# Fitting a minibinder to the C9orf72 cDENN domain

The surface this binder covers is largely helical, with a patch of leucines, isoleucine and phenylalanine bordered by glutamates and arginines. It belongs to the cDENN domain of the mouse guanine nucleotide exchange factor C9orf72 homolog. All structures here are computed, and all outcomes are judged from the modelled interfaces rather than measured.

Target sequence: DIADTVLNDDDIGDSCHEGFLLNAISSHLQTCGCSVVVGSSAEKVNKIVRTLCLFLTPAERKCSRLCEAESSFKYESGLFVQGLLKDATGSFVLPFRQVMYAPYPTTHIDVDVNTVKQMPPCHEHIYNQRRYMRSELTAFWRAT

Starting binder, 63 residues: MTREERRELRKVFVWLLRVMFRKAGKSEEELQEYIKALNKIIDTEDDPRAINSKVIALYDQIQ

Predicted structure:
Amino acid sequence: DIADTVLNDDDIGDSCHEGFLLNAISSHLQTCGCSVVVGSSAEKVNKIVRTLCLFLTPAERKCSRLCEAESSFKYESGLFVQGLLKDATGSFVLPFRQVMYAPYPTTHIDVDVNTVKQMPPCHEHIYNQRRYMRSELTAFWRAT
Amino acid sequence: MTREERRELRKVFVWLLRVMFRKAGKSEEELQEYIKALNKIIDTEDDPRAINSKVIALYDQIQ
Repeated sequence: DIADTVLNDDDIGDSCHEGFLLNAISSHLQTCGCSVVVGSSAEKVNKIVRTLCLFLTPAERKCSRLCEAESSFKYESGLFVQGLLKDATGSFVLPFRQVMYAPYPTTHIDVDVNTVKQMPPCHEHIYNQRRYMRSELTAFWRAT
Repeated sequence: MTREERRELRKVFVWLLRVMFRKAGKSEEELQEYIKALNKIIDTEDDPRAINSKVIALYDQIQ
């Protein structure tokens, strides 16, 4: 639900959350709306997922998935945004083959430790691809 | 886009703009000018992809 985003939460404005959210949103846009959000709390994960889905078309939102509190969650290739839960030990293991053969870079967000990274991790290739295809994005997000 | 979707997208983009202006140390008067331009884009475009592209181009002008 759109009303249940991080921007409707009283904890917006926390400088730690601010930097993390800025990085998450900018990387999400750089990877053309393709993001994986992981964490230990379904509520926290899903708030981020809903926020990122604001930037998607209706068709892309249908190819996105919230996480479920009791699911054995599995990464699913071909989605735009998906939420995934860490296991009971606090671990999350991506299926290597599916991730490495994704047709384009994907943003990976861990809400427990506030990290954002792009996978596959070829920064030079991703940077050049962004510059030729999304040059205005690259200049903007670097300044932040 | 629905009215609710447009409202929520506006919230996120305004928030991003305020963060960028704070980091750049720019004035509130200039921020309000950018907010006006942002709202015009959001109010005149119906495709989120078009909004994203135009807003990013606007934000690239921030020195």

The binder meets the target through helices 1 and 3. Each mutant is made from the running best, initially the starting design, and compared with it.

## Away from the interface

What does glutamine in place of Glu28, in binder helix 2, do? It is predicted to be tolerated, and the running best stands. Neither side chain keeps a contact with the target, which probably explains why the charge matters little.

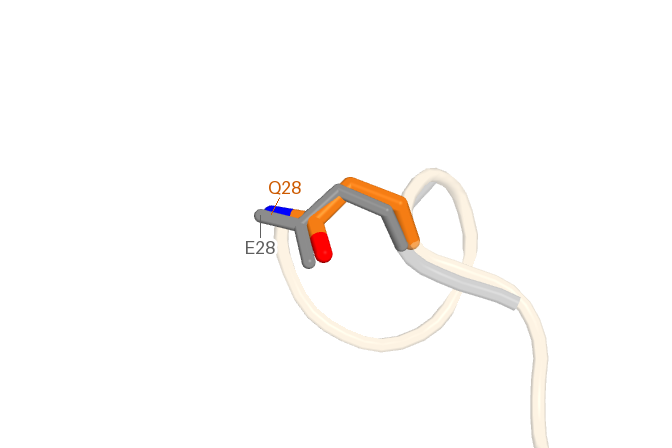
Glutamine (orange) in place of Glu28 (gray), with the old binder overlaid on the new pose and no target residue (blue in close-ups) near enough to draw. Here and below, any dashes link polar atoms that lie close in one sampled model; the description keeps to bonds found in a majority of the models.

## The hydrophobic patch and its rim

How does leucine in place of Ile56, in helix 3, fare? It probably ranks lower and is not kept. Isoleucine only grazes target Leu137, whereas leucine rests against target Leu29. Elsewhere, binder Trp15 leaves target Leu7, so the different branching may disturb the wider fit.

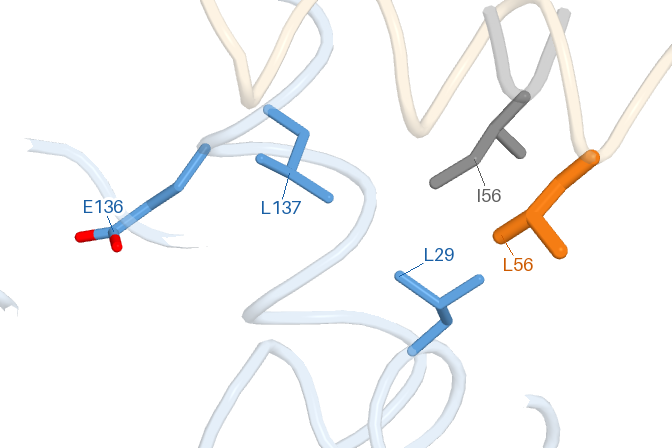
Leucine in place of Ile56, with target Leu29, Glu136 and Leu137.

What follows from valine in place of Phe13, in helix 1? The mutant comes out level in the prediction and is set aside. The pose shifts, but valine lies against target Phe55 as the ring did, suggesting that a smaller hydrophobic group suffices.

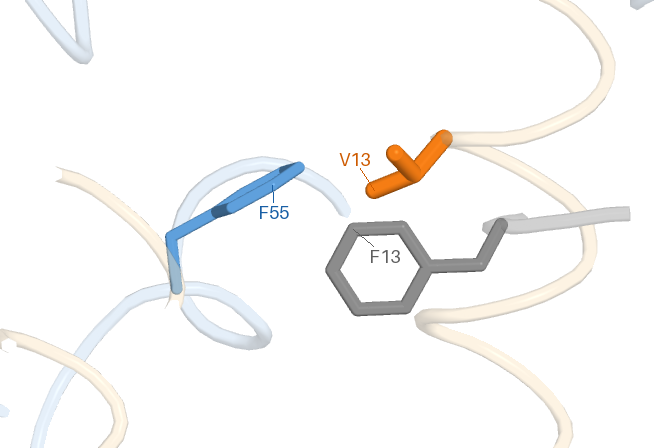
Valine in place of Phe13, beside target Phe55.

Does glutamine in place of Arg49, in helix 3, matter? It is predicted to diminish binding, so arginine stays. Arginine forms a salt bridge with target Glu60 and a hydrogen bond to the backbone of target Cys32. Shorter and neutral, glutamine only hydrogen-bonds to Glu60, probably a weaker hold on this acidic spot.

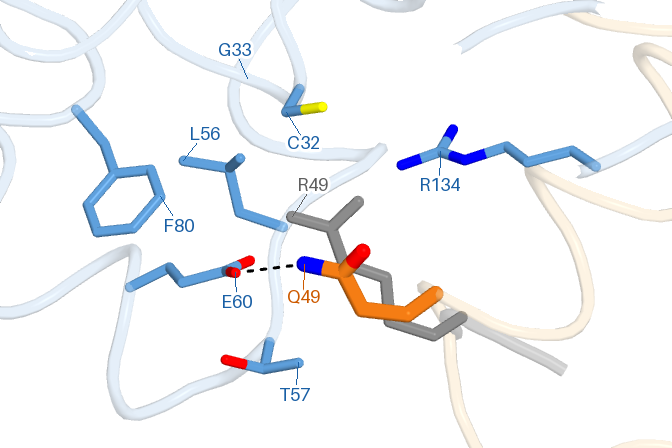
Glutamine in place of Arg49, with target residues including Cys32, Thr57 and Glu60.

What happens with methionine in place of Leu16, in helix 1? This mutant ranks far higher and becomes the running best. Leucine hardly reaches target Leu22 and Ile25, while methionine settles against both. Its longer, flexible chain seems to fill the gap, and binder Met20 now meets target Leu22 too.

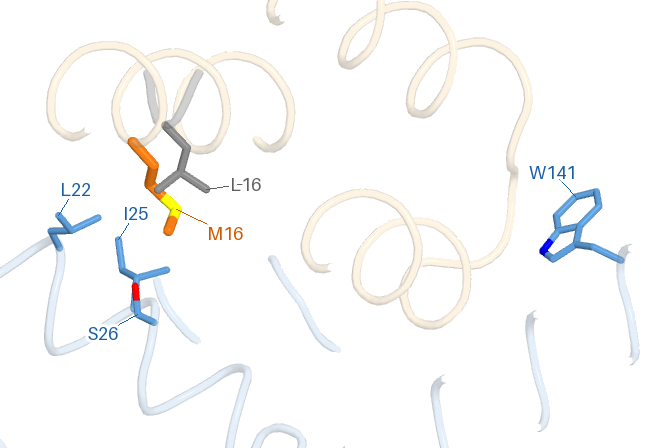
Methionine in place of Leu16, with target Leu22, Ile25, Ser26 and Trp141.

And methionine in place of Ser53, in helix 3? The predicted effect is neutral, and serine stays. Serine just brushes target Arg134, whereas methionine contacts target Leu137 and Phe140, with a backbone hydrogen bond to target Trp141. The contacts do not explain why these additions bring no benefit.

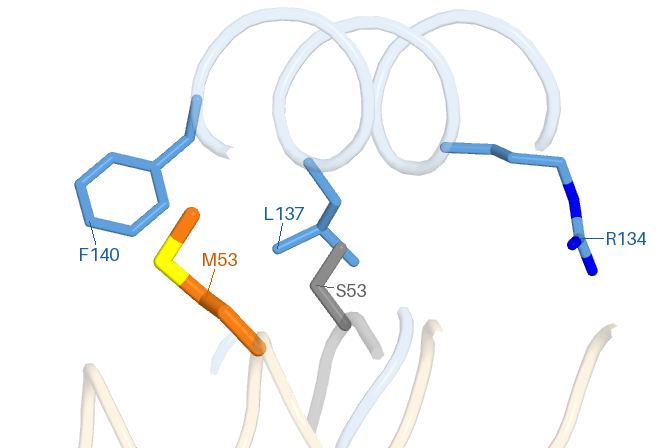
Methionine in place of Ser53, with target Arg134, Leu137 and Phe140.

## Around target Phe55 and Leu29

How does the binder take isoleucine in place of Asn52, in helix 3? The mutation is predicted to be very damaging and is dropped. Asparagine sits against target Leu29 and Phe55 and hydrogen-bonds to the Phe55 backbone. Isoleucine retains only the packing with Phe55, and its nonpolar side chain cannot make that bond, a likely cause of the decline.

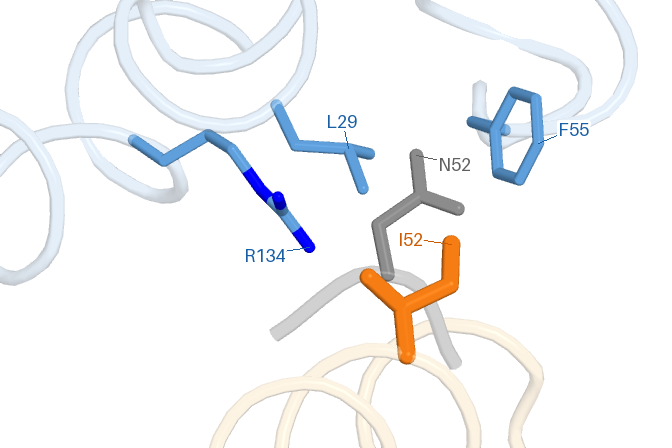
Isoleucine in place of Asn52, with target Leu29, Phe55 and Arg134.

What comes of methionine in place of both Glu5 and Phe13 in helix 1, with glutamine in place of Ile56 in helix 3? The mutant falls far behind in the prediction and is discarded. In the running best, Glu5 touches target Ile2 and forms a salt bridge with target Arg61, while Phe13 and Ile56 cover target Phe55 and Leu29, respectively. The mutant cannot be placed reliably on the target. Losing a charge pair or adding polarity beside a leucine could contribute, but no single mutation can be blamed.

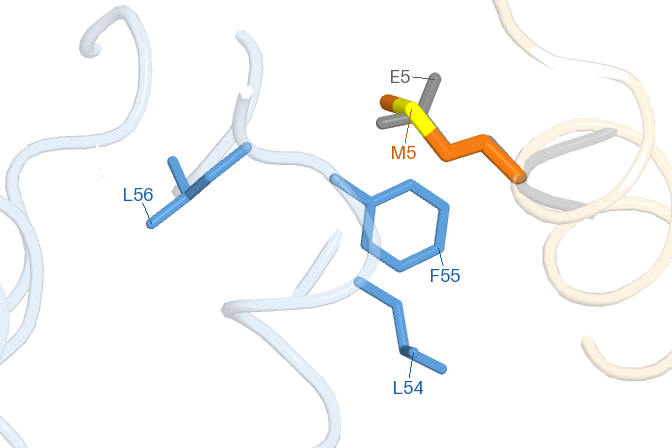
Methionine in place of Glu5, with the old binder overlaid on the new pose, near target Leu54, Phe55 and Leu56.

What about tryptophan in place of Asn52? It ranks much lower, and asparagine remains. The large ring contacts target Leu29 and Cys32 but gives up the packing and backbone hydrogen bond at target Phe55. As with isoleucine, hydrophobic bulk appears unable to replace that bond.

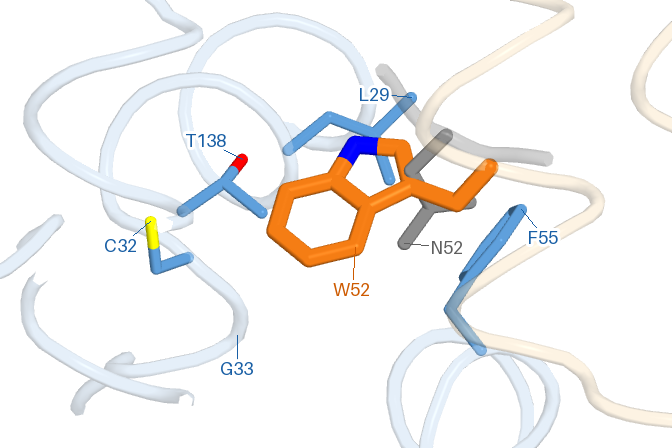
Tryptophan in place of Asn52, with target residues including Leu29, Cys32 and Phe55.

## Along the contact faces of helices 1 and 3

How do arginine in place of Glu8 and leucine in place of Met20, in helix 1, fare with glutamate in place of Gln61, in helix 3? Together they are predicted to boost binding, and all enter the running best. Glu8 lies against target Ile2 and Leu54, whereas arginine lies against target Ile2 and Leu7, perhaps using its long hydrocarbon stem. Leu20 keeps methionine's contact with target Leu22, and position 61 has no lasting contact in either form. Binder Met16 also gains target Ser26. The credit cannot be divided among the mutations.

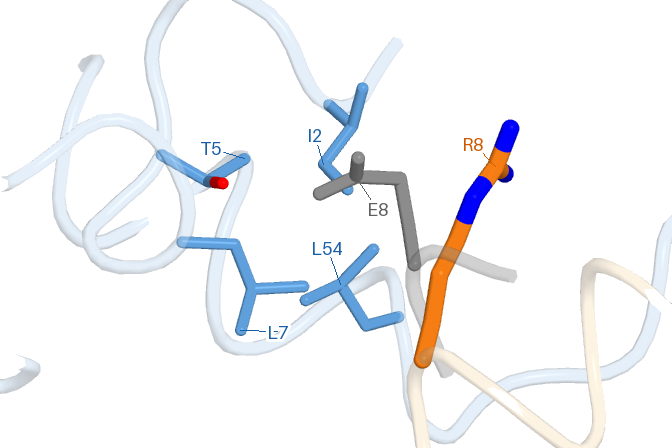
Arginine in place of Glu8, with target Ile2, Thr5, Leu7 and Leu54.

What is the effect of valine in place of Leu9, in helix 1? It is predicted to be advantageous and is carried forward. Both side chains touch target Phe55. With valine, binder Arg8 reaches target Leu54 and binder Ile56 reaches target Gln30, so the smaller group may let the helices sit closer to the target.

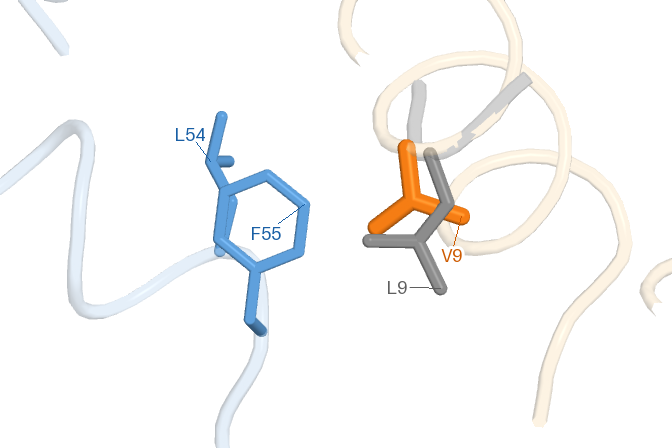
Valine in place of Leu9, with target Leu54 and Phe55.

Where does asparagine in place of Met16 leave the design? The predicted effect is strongly negative, so methionine stays. Methionine spans target Leu22, Ile25 and Ser26, while the asparagine mutant has no dependable modelled pose. A short polar amide probably suits this mostly oily site poorly.

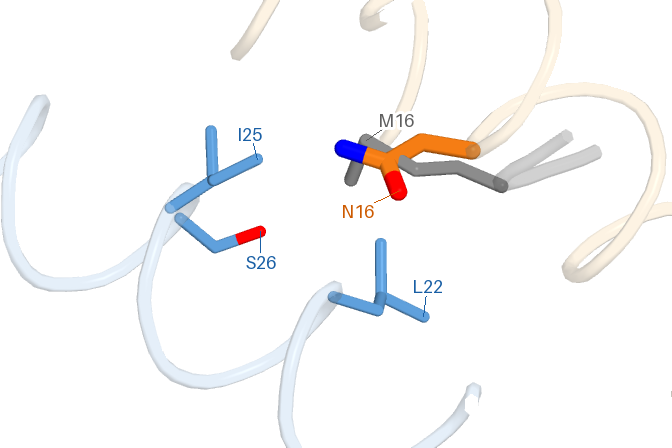
Asparagine in place of Met16, with target Leu22, Ile25 and Ser26.

What results from serine in place of Asp47, in a loop, plus threonine in place of Ile56 and glutamine in place of Asp60, in helix 3? The mutant ranks about the same and is not adopted. Position 47 has no persistent contact before or after. Threonine only skims target Leu29 and Gln30, where isoleucine fits snugly, and position 60 trades a faint touch on target Arg130 for one on Gln30. Close packing at binder position 56 may be dispensable, unless the other mutations compensate.

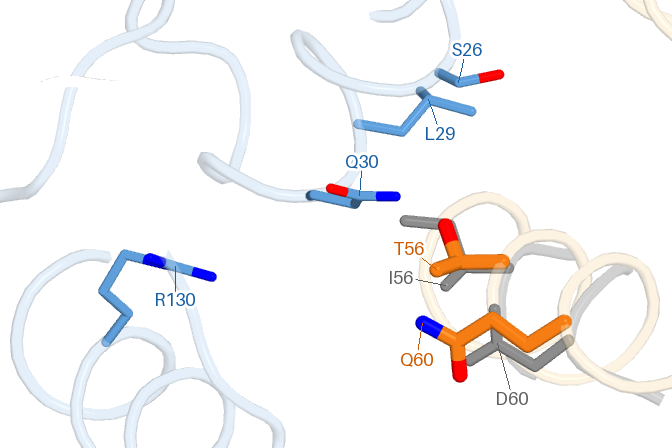
Threonine in place of Ile56 and glutamine in place of Asp60, with target Ser26, Leu29, Gln30 and Arg130.

How does phenylalanine in place of Val9 compare? It is predicted to diminish binding sharply, and valine is kept. The ring still contacts target Phe55, but binder Arg8 loses target Leu54 and binder Pro48 loses target Thr57. Valine, leucine and phenylalanine rank lower as they grow, suggesting that room here is limited.

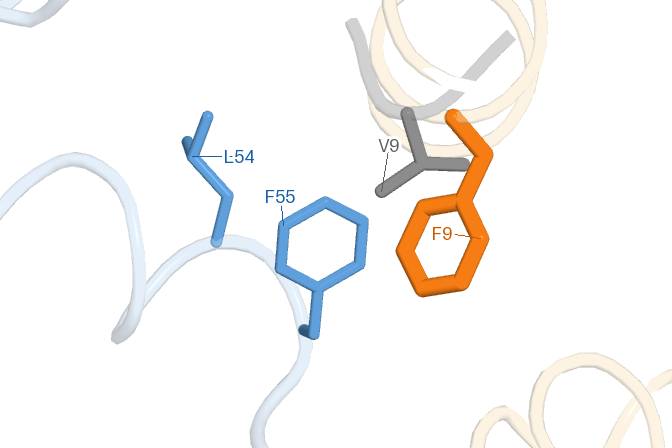
Phenylalanine in place of Val9, with target Leu54 and Phe55.

What do leucine in place of Met16 and glutamine in place of Lys23, in helix 1, do alongside phenylalanine in place of Tyr59, in helix 3? They come out behind in the prediction, leaving the running best unchanged. In a shifted pose, leucine contacts target Leu22 and Ile25 but lacks methionine's reach to target Ser26. Position 23 still grazes target Gly19 and Leu22, and neither ring at 59 holds a contact. The earlier single mutation at 16 makes the return to leucine a likely contributor.

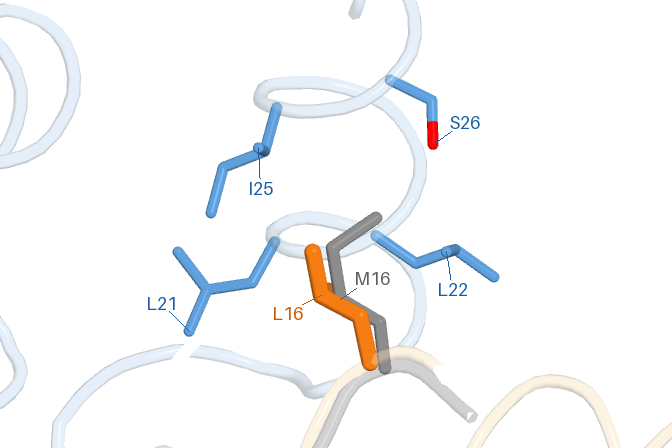
Leucine in place of Met16, with target Leu21, Leu22, Ile25 and Ser26.

## The whole interface

The overall best carries Arg8, Val9, Met16, Leu20 and Glu61. It ranks far above the starting design, and its interface is predicted with confidence.

Final binder: MTREERRRVRKVFVWMLRVLFRKAGKSEEELQEYIKALNKIIDTEDDPRAINSKVIALYDEIQ

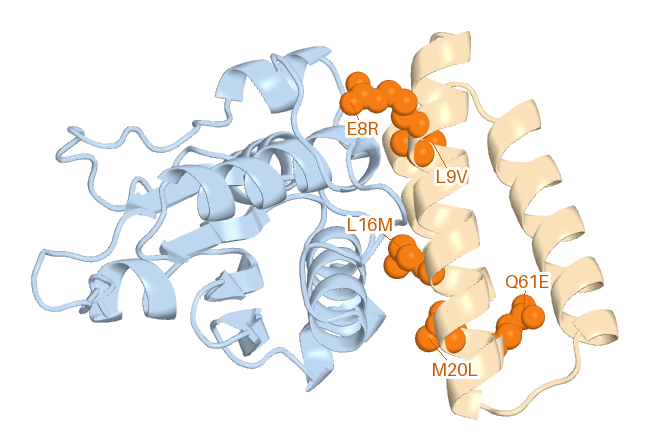
The final complex, with the target pale blue, the binder pale orange and side chains that differ from the start as orange spheres.

The predictions favor a hydrophobic stripe on binder helix 1. It calls for long, flexible methionine at 16 against target Leu22, Ile25 and Ser26, and compact valine at 9 against target Phe55. Binder Val12, Phe13, Trp15 and Leu20 extend the stripe, with valine tolerated at 13.

On helix 3, they favor asparagine at 52, bonded to the backbone of target Phe55, and arginine over glutamine at 49, although its initial salt bridge is not among the final contacts. Binder Ile56 covers target Leu29 and Gln30. At the rim, binder Glu5 and Arg22 pair with target Arg61 and Glu18, respectively, though neither is mutated alone.

The predictions argue against a bulky ring at binder position 9, a short polar side chain at 16, and hydrophobic replacements at 52 that sacrifice the hydrogen bond.